Scientist: The target is a DUF3234 domain-containing protein from Thermus, possibly just one domain of it: MAPDLSGTWYVLEGDPGEHLVVEALGERLSGIWTSRELAEAFLAHHPHLGMRVSALESRALKEAYLRALGMLQVEAVMVDYRPGTHRAQVARVKDLLEEVRRA

The starting nanobody, numbered sequentially like the target, is: QVQLVESGGGLVQPGGSLRLSCAASGFTFSGYSMNWYRQVPGQGLEWVTSIKRSGRTLYADSVKGRFTVSRDNPKSTVSLQMNSLKPEDTGVYYCMALDVLNINDQHWGQGTQVTVSS

Folding the sequences together gives this model.
């Protein structure tokens, strides 16, 4: 079951072309947060990344993000991942891209 | 085999300076961000500074204006110039290499001791 990501997505961006990548069990994942507060909490634990929270408020911005993840060979995202936990909902980039493109 | 070897630590009086160096081997150095952390006695690891692949530098508030990080990609080294040292800068300083596109791909050195004491 895909998580409910119908609202604004908050994601991490750094220098041009840089997005969060976490490698776990041979899989490359990024992140989507459903609130700015949750994304900022993650960043506070990773000051060395030099990234910022970006709000993706439109279908076009969401699609651009998902396509950028595909170019980085990232096939999944953690949703609302909290530092120090081992639990997070995971959504597949391909499934999200299909959902974003449907009207 | 990835190796990071820190050097340049020592004993210095408050207000003094030290320059740390970290020599890297076993990976494509220019593709990684380079980071300095310190272990302060009785506390956890504290991020100090980073220099990204692009050369952009980031500093913890506690060291801004006193510390300068630099990298030399042809020599596969990162350096940390520490000026105006304070007793609270005492600790073991670790170099860490990170693929900024994969935060789990971290390589750590074994550390060099910095002691700031009168």
């Amino acid at each position: 079951m895909a998580p409910d990501l119908s609202g604004t997505w908050y994601v991490l961006e750094g220098d041009p072309g840089e997005h969060l990548v976490v490698e776990a069990l041979g899989e490359r994942l990024s992140g989507i947060w459903t609130s700015r507060e949750l994304a900022e909490a993650f960043l506070a634990h990773h000051p060395h990344l030099g990234m910022r929270v970006s709000a993706l408020e439109s279908r076009a911005l969401k699609e651009a993000y998902l396509r950028a993840l595909g170019m980085l060979q990232v096939e999944a995202v953690m949703v609302d991942y909290r530092p120090g936990t081992h639990r997070a909902q995971v959504a597949r980039v391909k499934d999200l891209l299909e959902e974003v493109r449907r009207a | 085999q990835v190796q990071l070897v820190e050097s340049g630590g020592g004993l210095v009086q408050p207000g003094g300076s030290l320059r740390l160096s970290c020599a890297a081997s076993g990976f494509t150095f220019s593709g990684y961000s380079m980071n300095w952390y310190r272990q302060v006695p009785g506390q956890g690891l504290e991020w100090v500074t980073s220099i990204k692949r692009s050369g952009r530098t980031l500093y913890a508030d506690s060291v801004k204006g006193r510390f300068t990080v630099s990298r030399d990609n042809p020599k596969s080294t990162v350096s940390l110039q520490m000026n105006s040292l304070k007793p609270e800068d005492t600790g073991v300083y670790y170099c860490m290499a990170l693929d900024v596109l994969n935060i789990n791909d971290q390589h750590w050195g074994q550390g060099t001791q910095v002691t700031v004491s009168s």

How does it sit?

Colleague: Its CDR3 lies along a target strand, pairing backbones at V21. CDR2 meets the target's acidic D15 and E18, while framework residues Y37 and W47 touch the target's H48. All structures and rankings here come from computation, not measurement.

Scientist: What does L58->Y do? This CDR2 leucine rests against the target's G50.

Colleague: Predicted affinity is far lower, and no reliable pose emerges. A tyrosine ring may be too bulky so near the target's backbone.

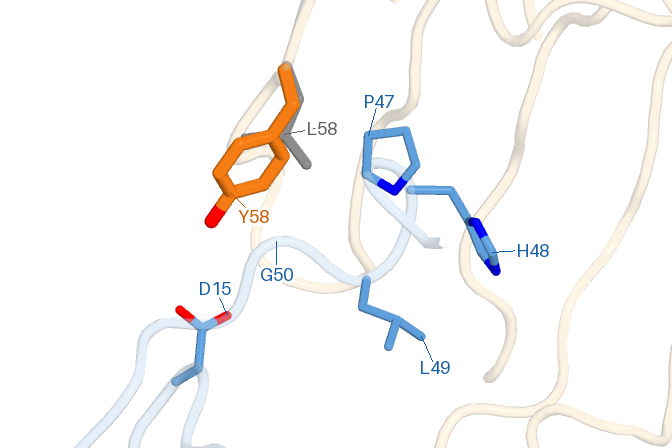
L58->Y near target P47 and G50, with the old side chain gray, the new one orange and target residues blue. These views use one predicted model apiece and draw its polar contacts as dashes; the text counts only contacts that most of the models share.

Scientist: And S50->Y, where the CDR2 serine only grazes the target's H48?

Colleague: That variant ranks much worse, with its placement uncertain. Light contact need not mean spare room, and the ring probably crowds the interface.

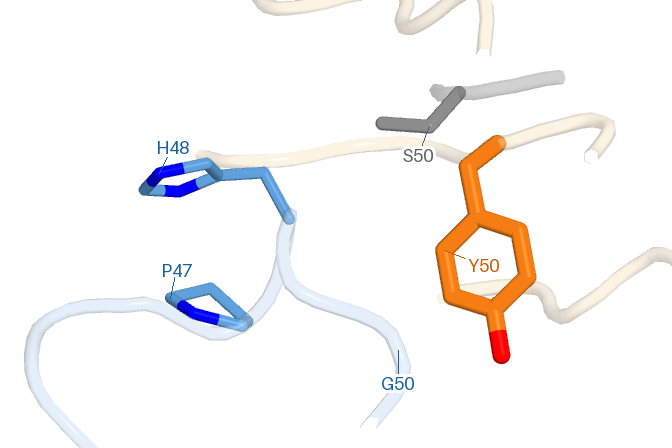
S50->Y beside target P47, H48 and G50.

Scientist: N35 in CDR1 also brushes the target's H48. How about N35->D?

Colleague: It is predicted to be very damaging, leaving no dependable pose. The shape hardly changes, so the likely cost is a partly buried negative charge.

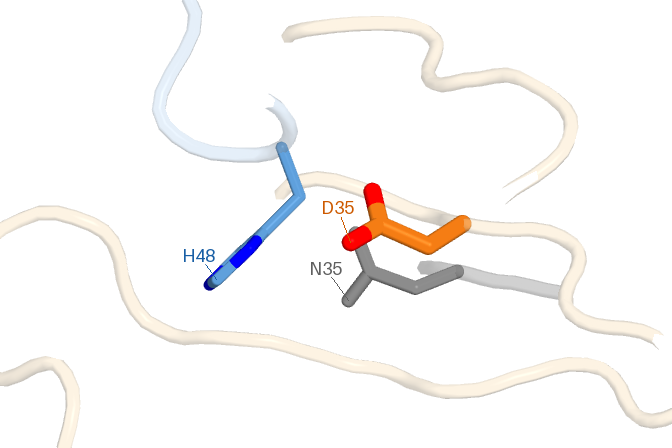
N35->D beside target H48.

Scientist: Take S54->R, L58->D and L98->G together. S54 hydrogen-bonds to target D15, L58 meets G50, and L98 in CDR3 skims H48 and L49.

Colleague: The modelled interaction gets far weaker, and the binding mode is unresolved. Removing two leucines could cost packing, but no single substitution can be blamed.

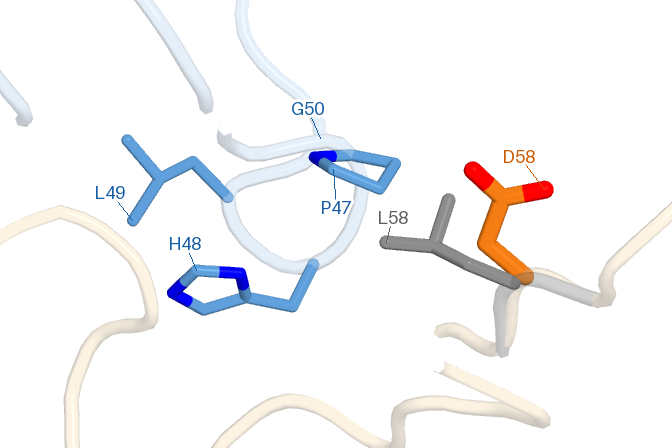
L58->D, laid onto the earlier design's pose, near target P47 and G50.

Scientist: What about I103->F? This CDR3 isoleucine packs against target L20, V22 and L49 and makes the backbone pairing with V21.

Colleague: It is predicted to be tolerated, ranking about level, so the starting design remains the incumbent, our best so far. Phenylalanine keeps those contacts and reaches target H46 and H48. The hydrophobic patch apparently accepts a ring without rewarding it.

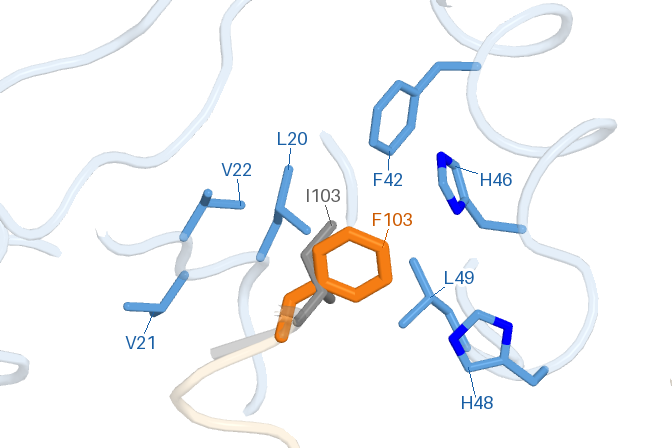
I103->F among target L20, V22, H46, H48 and L49.

Scientist: Next door, N104 hydrogen-bonds to the backbone of target E23. What happens with N104->H?

Colleague: Predicted affinity is lower, and the pose is unreliable. The bulkier ring may be unable to make that bond at the same distance.

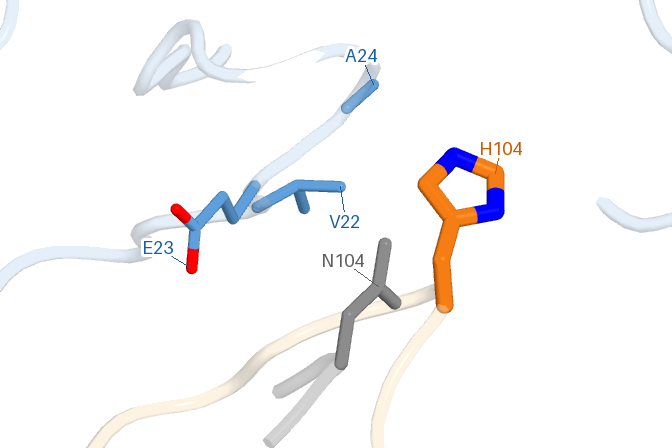
N104->H, laid onto the earlier design's pose, beside target V22, E23 and A24.

Scientist: And L101->F in CDR3? The leucine lies against target E18 and L72.

Colleague: This variant is predicted to bind more tightly and becomes the incumbent. F101 still packs against L72, though not E18 in this model, and its backbone hydrogen-bonds to target R28. The broad ring may cover that surface better.

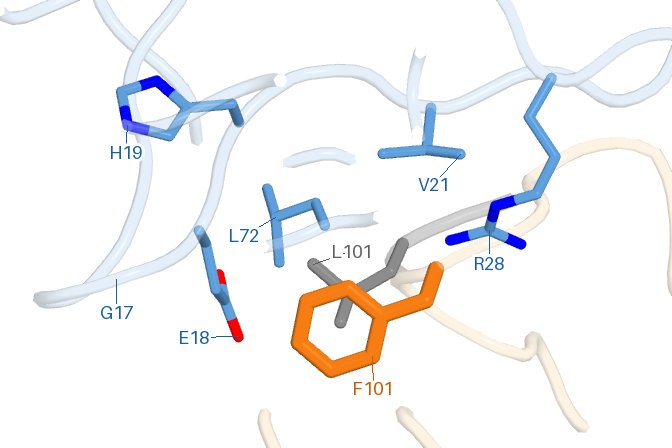
L101->F near target E18, R28 and L72.

Scientist: Suppose that phenylalanine, with its L72 and R28 contacts, changes again by F101->V.

Colleague: The result ranks far worse than the incumbent. Valine only skims target V21 and R28, and seems too short to reach L72. The binder's K52 gains packing and a salt bridge with target D15, but its R53 loses the bridge to E18.

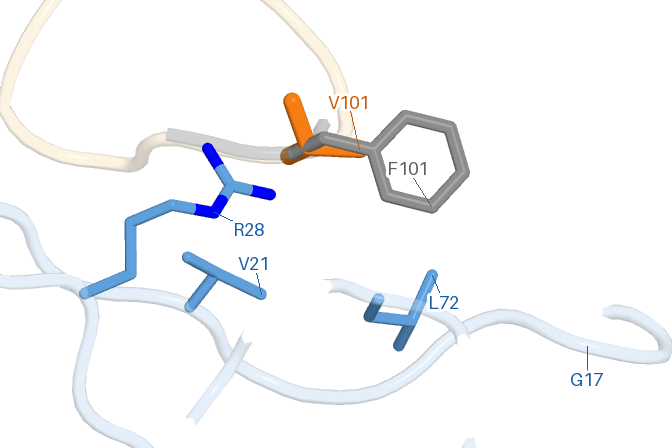
F101->V near target V21, R28 and L72.

Scientist: How do L58->S, V100->N and I103->Y fare together? The old residues touch, respectively, the target's G50, its E18, and its hydrophobic patch with the V21 backbone.

Colleague: Predicted affinity falls sharply, with no trustworthy pose. Three nonpolar contacts become more polar at once, which plausibly undermines packing, though their shares are unknown.

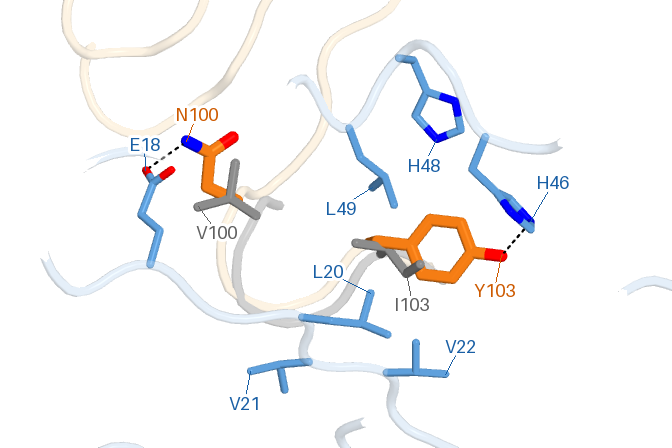
I103->Y and V100->N near target E18, L20, V22 and L49.

Scientist: And I103->Y alone, replacing the contacts with target L20, V22 and L49?

Colleague: The modelled interaction gets weaker. Tyrosine keeps the V21 pairing and L49 contact but loses L20 and V22. Hydrogen bonds from binder Y37 to target H48 and binder N102 to the E23 backbone also disappear. Since phenylalanine is tolerated in the starting design, the hydroxyl is the likely misfit.

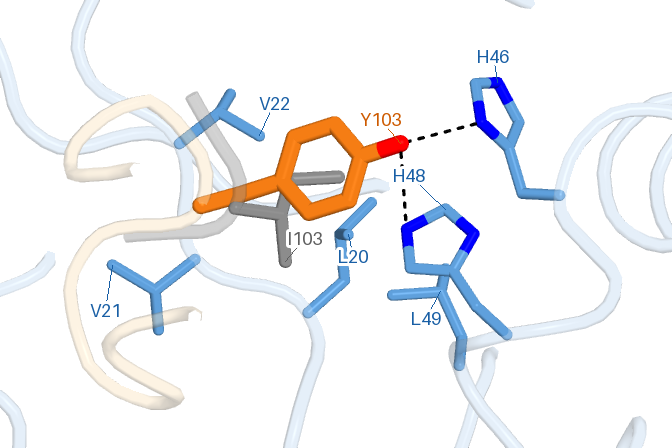
I103->Y among target L20, V21, V22 and L49.

Scientist: Consider N35->S, L98->V and N104->T. N35 grazes target H48, L98 grazes H48 and L49, and N104 bonds to the E23 backbone.

Colleague: Together they are predicted to be advantageous, and all three join F101 in the incumbent. S35 and V98 only brush H48. T104 keeps the hydrogen bond and packs against E23, while binder N102 loses its own packing there. Compact side chains may fit these sites better, but none can be credited individually.

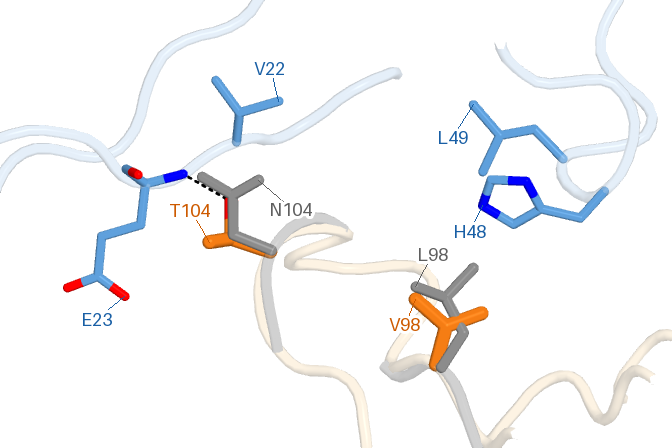
N104->T and L98->V near target E23, H48 and L49.

Scientist: What about S54->G, V98->A and V100->Y? S54 bonds to target D15, V98 brushes H48, and V100 packs against E18.

Colleague: That combination is predicted to bind much more weakly. G54 and A98 make no lasting target contact, while Y100 still meets E18. Binder N102 regains packing on E23, but the bridge from R53 to target E18 and the bond from F101 to target R28 are lost. The tyrosine might displace its neighbours, although the two truncations could matter too.

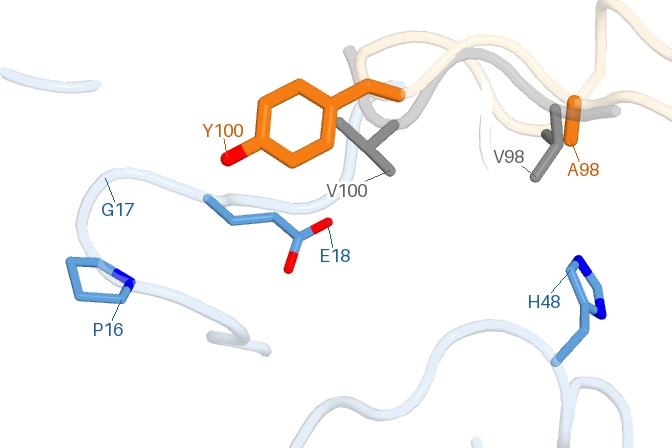
V100->Y and V98->A near target E18 and H48.

Scientist: In this incumbent, F101 packs against target E18 and L72 and bonds to R28. What does reverting with F101->L do?

Colleague: It ranks worse. Leucine keeps the backbone bond to R28 but loses both packing contacts, though binder K52 gains packing on target D15. This suggests that phenylalanine's advantage lies in the ring's packing rather than the hydrogen bond.

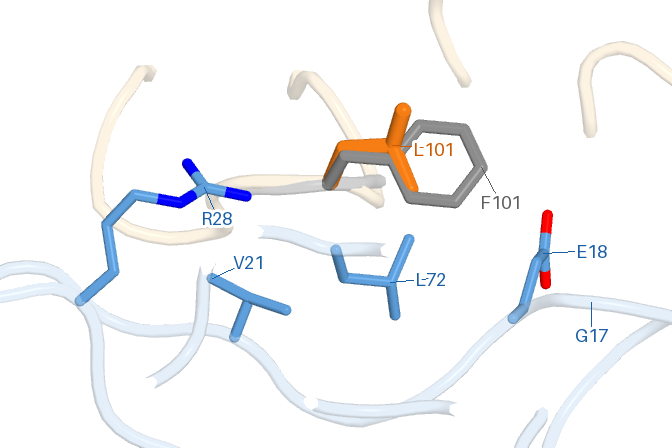
F101->L near target E18, R28 and L72.

Scientist: And V100->I? The valine's one packing partner is target E18.

Colleague: Predicted affinity is higher, so I100 is carried forward. It keeps E18 and also reaches target L49 and M51, while binder K52 gains packing on D15. The extra carbon probably fills a small hydrophobic gap.

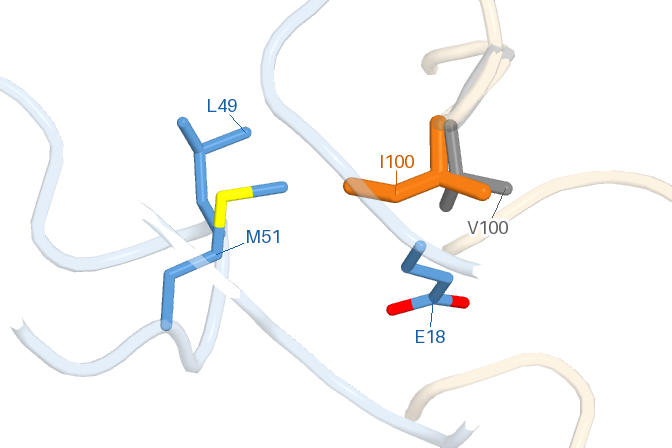
V100->I beside target E18, L49 and M51.

Scientist: Take S54->L, F101->V and I103->L. S54 now hardly contacts target D15, F101 meets E18, L72 and R28, and I103 holds the hydrophobic patch and V21.

Colleague: The modelled interaction is much weaker, with no settled pose. Valine at 101 is already predicted to be very damaging alone and may account for this, so the two leucines cannot be judged.

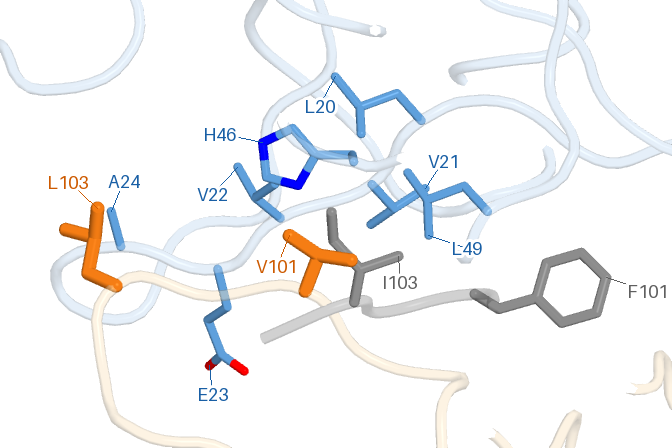
I103->L and F101->V, laid onto the earlier design's pose, with target L20, V21, V22 and L49.

Scientist: What does K52->Y do? This CDR2 lysine packs against target D15, forms salt bridges with D15 and E18, and hydrogen-bonds to the L49 backbone.

Colleague: Predicted affinity drops a long way. Tyrosine packs against target L49 and G50 but makes none of those polar bonds, and binder L58 loses its G50 contact. A neutral ring presumably cannot replace a positive charge between two acids.

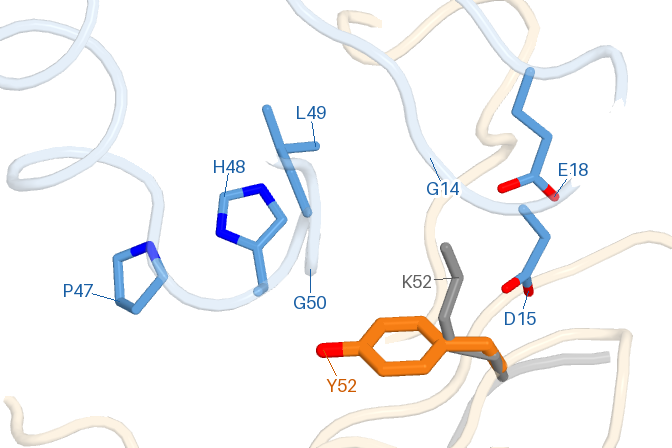
K52->Y near target D15, E18, L49 and G50.

Scientist: Which design comes out best overall?

Colleague: The one carrying N35->S, L98->V, V100->I, L101->F and N104->T. It ranks far better than the start, with a confidently predicted interface: QVQLVESGGGLVQPGGSLRLSCAASGFTFSGYSMSWYRQVPGQGLEWVTSIKRSGRTLYADSVKGRFTVSRDNPKSTVSLQMNSLKPEDTGVYYCMAVDIFNITDQHWGQGTQVTVSS

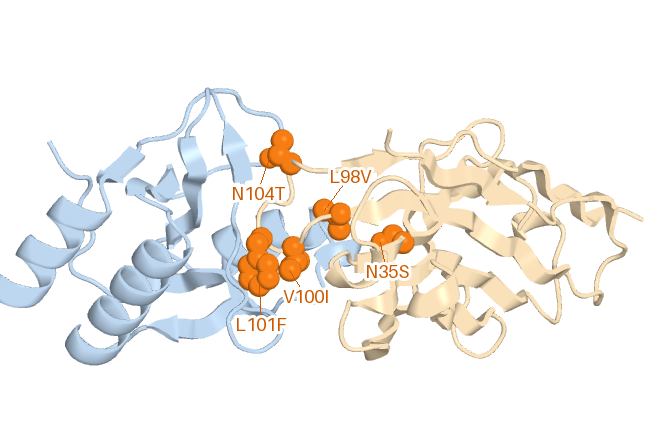
The final complex, target pale blue and binder pale orange, with side chains that differ from the start as orange spheres.

Scientist: So what does this target want from a binder?

Colleague: The predictions favor a hydrophobic CDR3 paired with the target's backbone at V21. That means isoleucine at 100 reaching target L49 and M51, phenylalanine at 101 against L72, and isoleucine or phenylalanine at 103 on L20, V22 and L49. Compact polar residues, N102 and T104, hydrogen-bond to target E23.

In CDR2, they favor a positive K52 facing target D15 and E18, and leucine at 58 against G50. The binder's R53 and R56 add salt bridges to those acids, and its Y37, W47 and M96 surround target H48, though these are never varied.

They disfavor tyrosine at binder positions 50, 52, 58 and 103, aspartate at 35, histidine at 104, and shrinking the phenylalanine at 101 to leucine or valine.